Biochemist: The target is an XRE family transcriptional regulator from Hyphomicrobiales.

Target sequence: MEARKLVGWNVRRLRVAEPYTIEELAEKAGVDGSFLARLERGQVNVGVVILDRLRRALGVRLTELFVEPAPGEKPPRPLPPGRRPRQSKSARR

Starting minibinder: SLKEEIRELIEEYKEKLKELKENAVADEDRDVFEKLIEAVEDVTDAEDFLEALVENGHKISNEEDDIRFMDFIVEFVREAREIERRN

The predicted pose of the binder on its target:
């Protein structure tokens, strides 16, 4: 499995296991939520700085980001496109 | 033993790190790899090795050098985890 796809699979797995939403993990790691979503799908090249931020936010050792899927293990579901909570137009709270 | 197998793996990967330095595309990345080689010279523990690679490797700027460095890290982690599984 390509390195970026392997990392993305593990980040999603660990995020869901906590659990964290995309926005919660992105906030803790200091990255953009849309970038994190693409990262989890293996659609971006991830450097070591971002990996270090993510493992610290997830509270895991760096090696956990490189665990191979077990034979037949399916990755967690990707985040559906365009699915964002809408803000109230009136800003009612 | 687990410790002895890990030390041998680290020595193998120190040699591979020298290859990364020799084949660096960017001159500034060659300097980063040289500093990495120095930083890991006395390291014998897998987690310490990996931490040093990450802490010093973030300065790599060339995309090809970064891809090769990430592949190097992935390969090391896979072999280290296999050794740990066997022990």
């Amino acid at each position: 499995m390509e390195a970026r796809k392997l990392v993305g699979w593990n980040v999603r797995r660990l995020r869901v296991a906590e659990p964290y939403t995309i926005e919660e993990l992105a906030e803790k790691a200091g990255v953009d939520g849309s970038f994190l979503a693409r990262l989890e799908r293996g659609q971006v090249n991830v450097g070591v700085v971002i990996l270090d931020r993510l493992r610290r936010a997830l509270g895991v050792r760096l090696t956990e980001l490189f665990v191979e899927p077990a034979p037949g293990e399916k990755p967690p579901r990707p985040l559906p496109p365009g699915r964002r909570p809408r803000q109230s137009k009136s800003a009612r709270r | 033993s687990l410790k002895e197998e890990i030390r041998e793996l680290i020595e193998e990967y120190k040699e591979k790190l020298k290859e990364l330095k020799e084949n660096a595309v960017a001159d500034e990345d060659r300097d980063v790899f040289e500093k990495l080689i120095e930083a890991v010279e006395d390291v014998t523990d897998a987690e310490d090795f990996l931490e040093a690679l990450v802490e010093n490797g973030h300065k790599i700027s060339n995309e090809e050098d970064d891809i090769r460095f990430m592949d190097f890290i992935v390969e090391f982690v896979r072999e280290a985890r296999e050794i740990e599984r066997r022990n």

Structural biologist: Every structure and binding outcome here is a computational estimate, with no measurement behind it.

Biochemist: What happens with glutamate in place of the binder's Asp27 and asparagine in place of His58?

Structural biologist: The predicted effect is strongly positive, so this candidate becomes the parent. In a binder loop, His58 rests against the target's Val49, whereas Asn58 hydrogen-bonds to its Asp52. The binder's Val54 also reaches the target's Val48, and its Glu55 gains salt bridges to the target's Arg55 and Arg56. Position 27 has no lasting contact either way, so Asn58 is the likelier cause, though neither substitution appears alone.

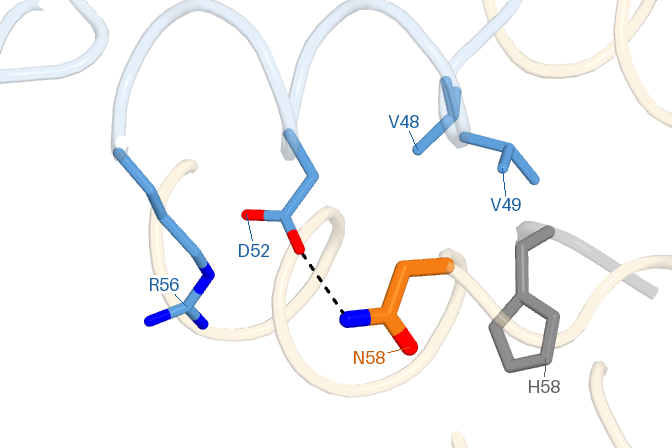
Asparagine in place of His58 near the target's Val49 and Asp52, with the old side chain gray, the new one orange and target residues blue. Only one of the repeated predictions is pictured each time, with dashes for its possible hydrogen bonds; the text follows the consensus of the predictions, so the two can differ.

Biochemist: And tyrosine in place of Met70, in the binder's fourth helix?

Structural biologist: Here the predicted effect is strongly negative. Met70 lies against a largely nonpolar patch of the target: Val46, Gly47, Val48, Leu51 and Phe66. With tyrosine, no reliable binding arrangement emerges. A rigid ring probably cannot follow that surface as flexible methionine does.

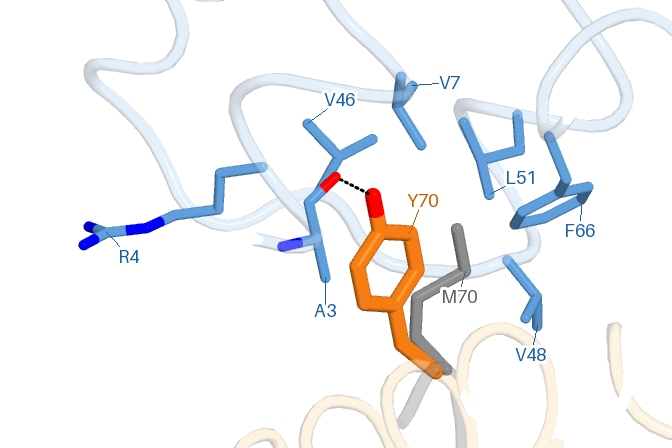
Tyrosine in place of Met70, with the target's Val46, Val48, Leu51 and Phe66.

Biochemist: How about tryptophan in place of Glu55, in the binder's third helix, with isoleucine in place of Met70?

Structural biologist: The pair has a large negative predicted effect. The complex becomes too uncertain to read. Tryptophan lacks the charge that pairs Glu55 with the target's Arg55 and Arg56, and branched isoleucine lacks methionine's reach, so either could be responsible.

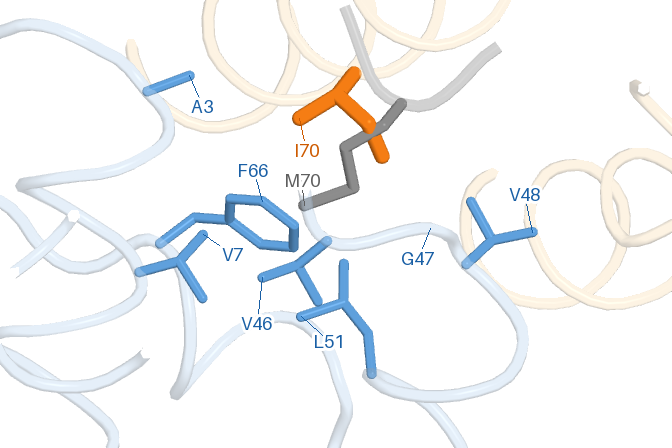
Isoleucine in place of Met70, with the target's Val46, Val48, Leu51 and Phe66.

Biochemist: Suppose the binder has tyrosine in place of Glu55 and asparagine in place of Asp66, in helix four.

Structural biologist: The predicted effect is negative, by a wide margin. Tyr55 hydrogen-bonds to the target's Arg55 and Arg56 but cannot form salt bridges. Asp66 touches the target's Gly47 and bonds to its Val48 backbone, while Asn66 bonds instead to Asn45 and the Val46 backbone. The binder also loses the links from Glu47 to the target's Arg61 and from Asn58 to its Asp52. The new hydrogen bonds apparently don't compensate.

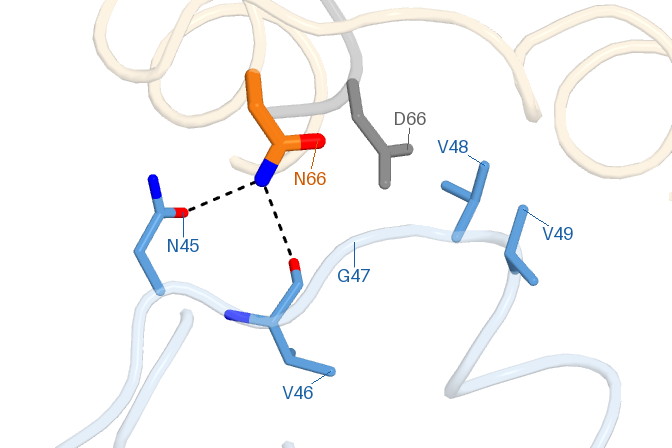
Asparagine in place of Asp66, beside the target's Asn45, Val46, Gly47 and Val48.

Biochemist: What about arginine in place of the binder's Glu47 and tyrosine in place of Asn58?

Structural biologist: They have a strongly negative predicted effect. The binder can no longer be placed with confidence. In helix three, Glu47 pairs with the target's Arg61, which an arginine would likely repel. Tyrosine may also disrupt the hydrogen bond to the target's Asp52, and I can't separate the two.

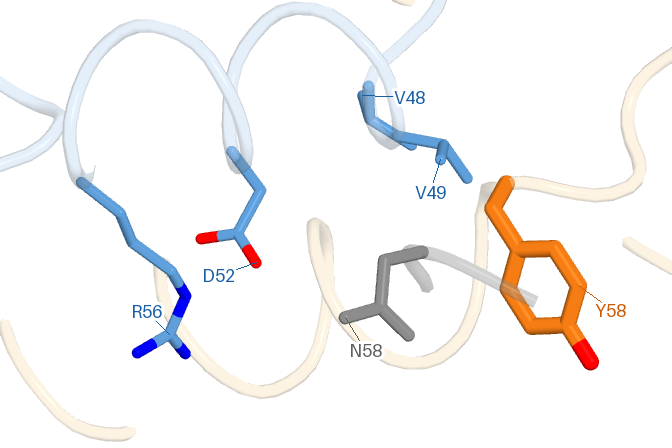
Tyrosine in place of Asn58, near the target's Val49, Asp52 and Arg56.

Biochemist: In the binder's fourth helix, what do tyrosine in place of Phe69 and methionine in place of Arg81 do?

Structural biologist: Their predicted effect is large and negative. Either ring at 69 meets the target's Val48. Arg81 hydrogen-bonds to the backbone of the target's Thr63 and Phe66, whereas methionine, with no donor group, just leans on its Val67. The binder's Val54 also leaves the target's Val48, and Glu55 loses its salt bridges. Lost backbone bonding may matter, but so may the added hydroxyl.

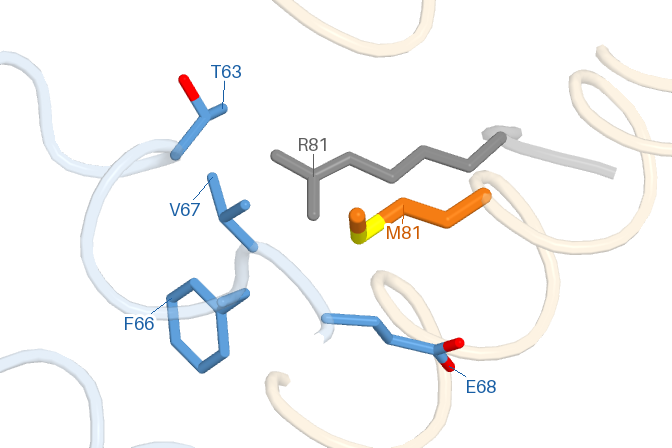
Methionine in place of Arg81, with the target's Thr63, Phe66 and Val67.

Biochemist: And alanine in place of Ser61, in a binder loop?

Structural biologist: The predicted effect is negative. Neither residue holds a contact with the target. Elsewhere, the binder's Glu47 presses closer to the target's Arg61, and Arg81 loses its bond to the target's Phe66 backbone. These shifts don't clearly explain the result; perhaps serine's hydroxyl steadies the loop.

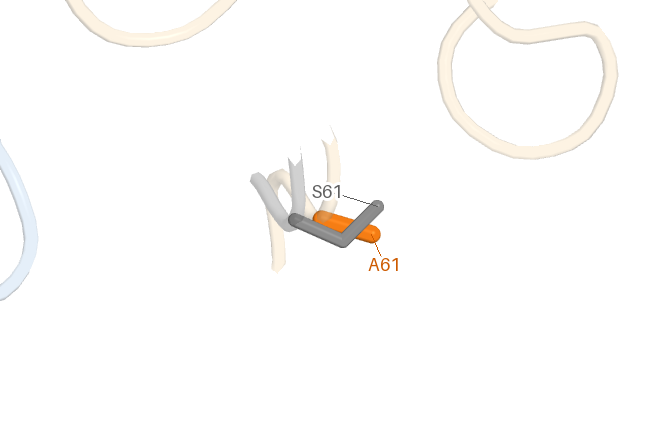
Alanine in place of Ser61, with no target residue close enough to draw.

Biochemist: What does glutamine in place of the binder's Met70 give?

Structural biologist: A strongly negative predicted effect. No dependable complex is modelled. Glutamine is flexible and close to methionine in size, but its polar amide presumably suits the surface around the target's Leu51 and Phe66 poorly.

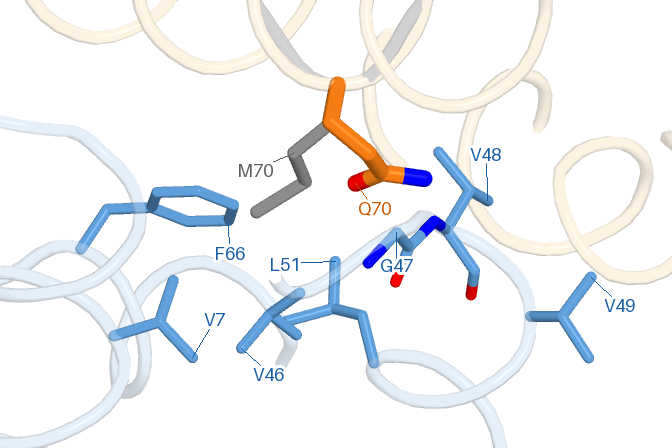
Glutamine in place of Met70, laid onto the parent's pose, with the target's Val48, Leu51 and Phe66.

Biochemist: How does the binder fare with methionine in place of Asp66 and leucine in place of Arg81?

Structural biologist: The predicted effect is sharply negative. Met66 still meets the target's Gly47 and Val48 but loses the backbone hydrogen bond. Leu81 only grazes the target's Phe66, without arginine's backbone bonds. The binder's Glu55 salt bridges and the bond from Asn58 to the target's Asp52 also disappear. This broad loss of polar contacts may explain the result.

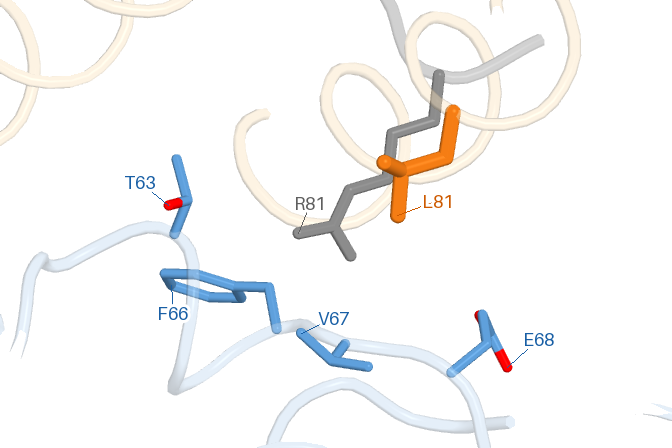
Leucine in place of Arg81, with the target's Thr63, Phe66 and Val67.

Biochemist: Take valine in place of Ile67 and isoleucine in place of Val77, both in the binder's fourth helix.

Structural biologist: Together their predicted effect is negative. Shortening Ile67 removes its contact with the target's Asn45, while either residue at 77 touches the target's Phe66. The binder's Leu50 also lifts off the target's Leu62 and Thr63, and Glu55 loses the target's Arg55. Small size changes may shift how the helices sit.

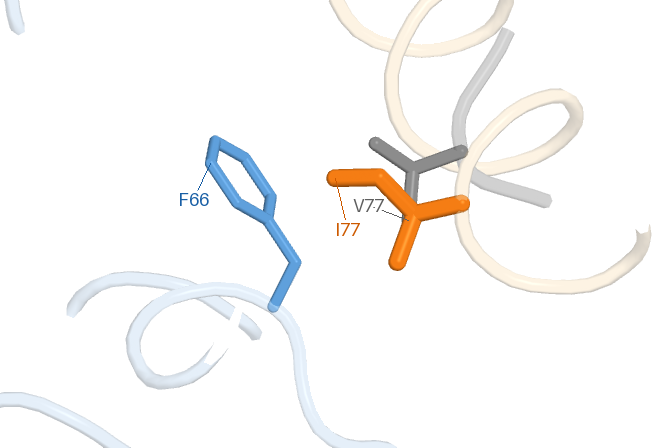
Isoleucine in place of Val77, beside the target's Phe66.

Biochemist: What comes of isoleucine in place of the binder's Val54 with glutamine in place of Glu55?

Structural biologist: The predicted effect is heavily negative. The binder's placement becomes uncertain. Val54 nestles among the target's Val48, Asp52 and Leu62, where extra bulk may not fit. Glutamine removes a like charge near that aspartate, but also the charge that attracts the target's Arg55 and Arg56.

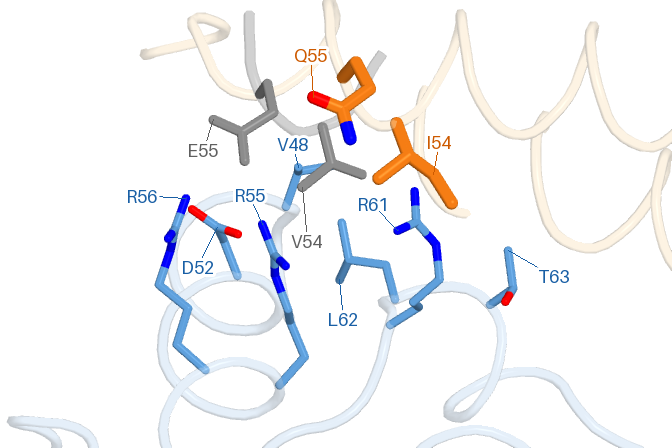
Isoleucine in place of Val54 and glutamine in place of Glu55, with the target's Asp52, Arg55, Arg56 and Leu62.

Biochemist: And alanine in place of Glu51, in the binder's third helix, plus isoleucine in place of Arg81?

Structural biologist: For that pair, the predicted effect is strongly negative. There is no trustworthy complex to inspect. Alanine cannot keep Glu51's salt bridge to the target's Arg55, nor isoleucine Arg81's bonds to the target backbone. Either loss could suffice.

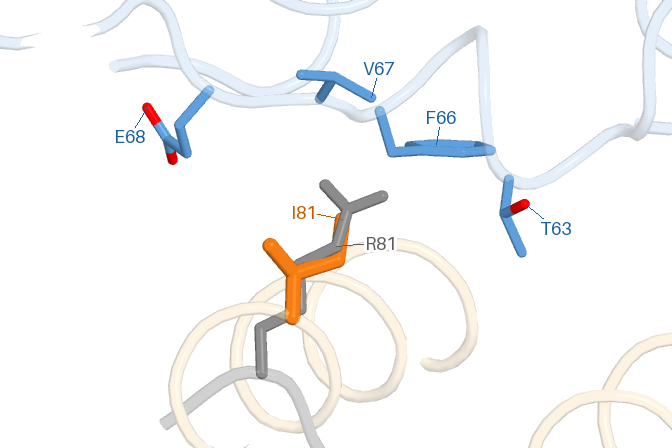
Isoleucine in place of Arg81, with the target's Thr63, Phe66 and Val67.

Biochemist: What if the binder has lysine in place of Asn58 and valine in place of Asp66?

Structural biologist: The predicted effect is positive, making this candidate the parent. Lys58 replaces the hydrogen bond to the target's Asp52 with a salt bridge and lies along its Val49, though close to its positively charged Arg56. Val66 only brushes the target's Val46 and Gly47, giving up the Val48 backbone bond, and the binder's Arg81 loses its bond to the target's Phe66. Lysine plausibly outweighs those losses, but its contribution isn't isolated.

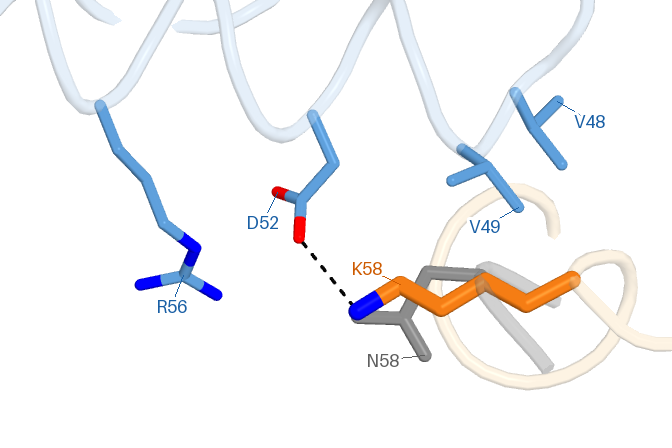
Lysine in place of Asn58, with the target's Val49, Asp52 and Arg56.

Biochemist: How about alanine in place of both Met70 and Arg78 in the binder?

Structural biologist: That has a large negative predicted effect. No convincing docked arrangement remains. Met70 covers the target's Val46, Gly47, Val48 and Leu51. Arg78, further along helix four, hydrogen-bonds to the target's Met1 backbone and pairs with its Glu68. Alanine is probably too short for either role.

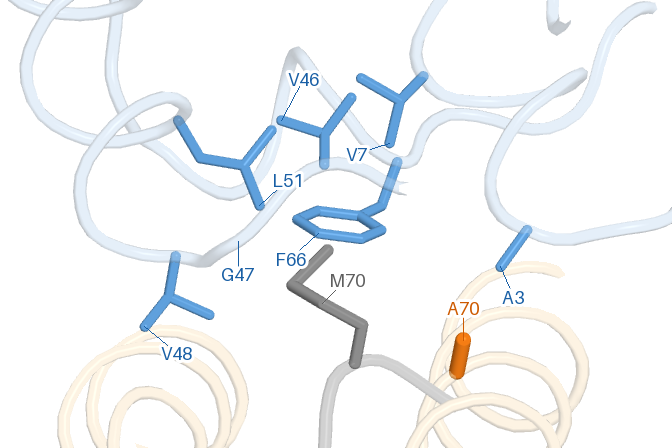
Alanine in place of Met70, with the target's Val46, Gly47, Val48 and Leu51.

Biochemist: What about asparagine in place of Ile67 and isoleucine in place of Asp71, in that same binder helix?

Structural biologist: The predicted effect comes out strongly negative. Ile67 rests on the target's Asn45, which asparagine only skims. Asp71 hardly reaches the target's Ala3, and isoleucine makes no stable contact. Such modest changes don't explain so large a drop.

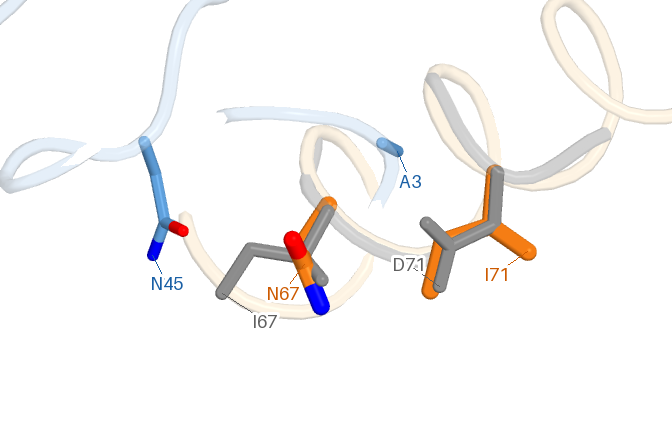
Asparagine in place of Ile67 and isoleucine in place of Asp71, with the target's Ala3 and Asn45.

Biochemist: And alanine in place of Leu50, in the binder's third helix?

Structural biologist: On its own, it has a strongly negative predicted effect. Leucine sits against the target's Leu62 and Thr63, which alanine scarcely reaches. The binder's Glu47 gains contacts with the target's Arg61 and Thr63, while Met70 loses the target's Val46. Leucine's nonpolar bulk seems to provide something those new contacts cannot.

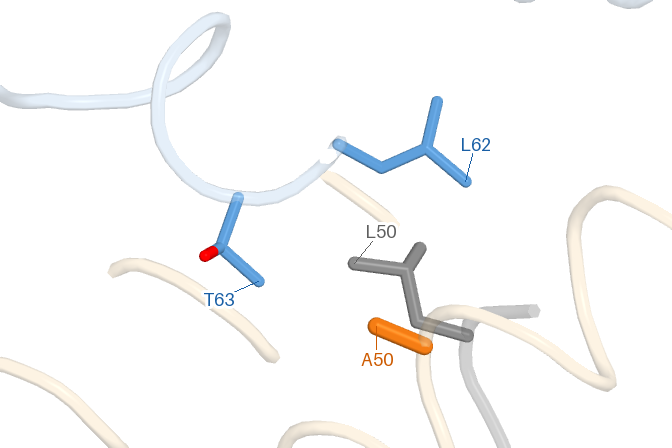
Alanine in place of Leu50, with the target's Leu62 and Thr63.

Biochemist: What happens with glutamate in place of the binder's Val66?

Structural biologist: The predicted effect is positive, and this candidate becomes the parent. Valine makes only glancing contact with the target's Val46 and Gly47, whereas glutamate lies against Gly47. No salt bridge appears, so better reach, or glutamate's greater preference for helices, may be the reason. Reach alone is no guarantee, since methionine also touches Gly47 in an unfavorable pair.

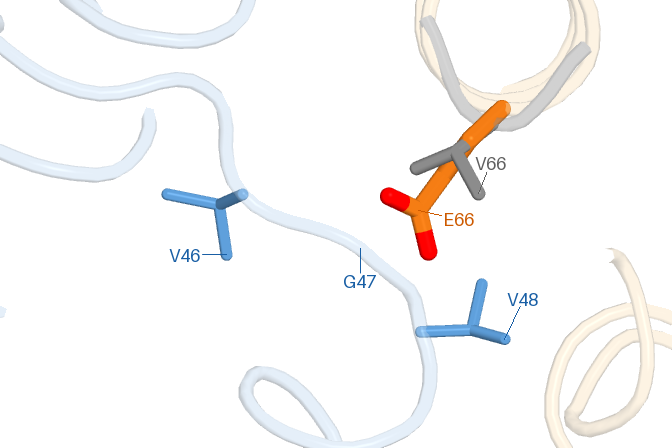
Glutamate in place of Val66, with the target's Val46, Gly47 and Val48.

Biochemist: How about isoleucine in place of Glu51 and phenylalanine in place of Gly57, in the binder's third helix?

Structural biologist: Their predicted effect is strongly negative. The modelled complex is no longer reliable. Glu51 pairs with the target's Arg55 and touches its Leu62, and isoleucine cannot supply the charge. Gly57 just grazes the target's Val48, where a ring might crowd the interface.

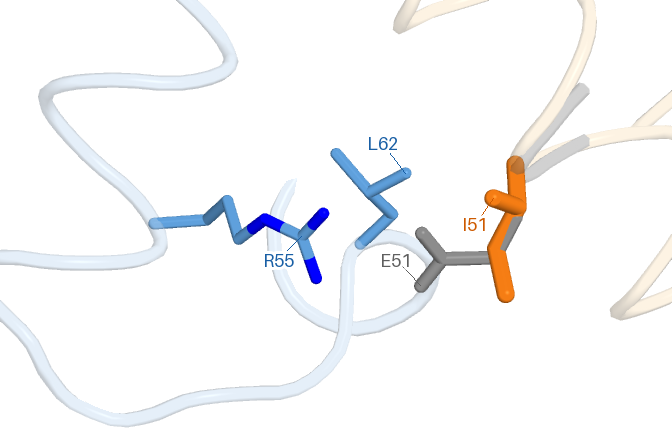
Isoleucine in place of Glu51, laid onto the parent's pose, with the target's Arg55 and Leu62.

Biochemist: Which design comes out best overall?

Structural biologist: The parent carrying Glu27, Lys58 and Glu66. It has a confidently modelled interface and much better predicted binding than the starting design.

Its sequence: SLKEEIRELIEEYKEKLKELKENAVAEEDRDVFEKLIEAVEDVTDAEDFLEALVENGKKISNEEDEIRFMDFIVEFVREAREIERRN

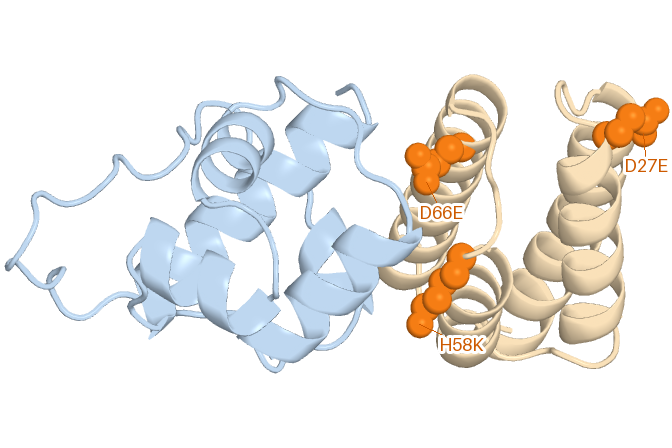
The whole final complex, with the target pale blue, the binder pale orange and side chains that differ from the start as orange spheres.

Biochemist: So what does this target want from a binder?

Structural biologist: The predictions favor a fitted nonpolar center. The clearest cases are the binder's Met70, against the target's Val46, Gly47, Leu51 and Phe66, and its Leu50, against the target's Leu62 and Thr63. The binder's Val54 and Phe69 cover the target's Val48, while Ile73, Val74 and Val77 gather around the target's Phe66.

Around that center they favor complementary charges: the binder's Glu47 and Glu51 for the target's Arg61 and Arg55, Lys58 for its Asp52, and Arg78 for its Glu68. The binder's Arg81 offers a hydrogen bond to the target's Thr63 backbone. Most of that evidence comes from paired substitutions, so individual roles are less certain. Glu55's salt bridges are absent from the final model, making its role less clear still. At binder position 66, glutamate is favored over valine.

The predictions argue against tyrosine or glutamine at binder position 70, shrinking Leu50, and replacing Ser61 with alanine even though it lies off the interface. More tentatively, they discourage shortening Ile67, reversing Glu47's charge, or trading Glu51, Arg78 or Arg81 for nonpolar side chains.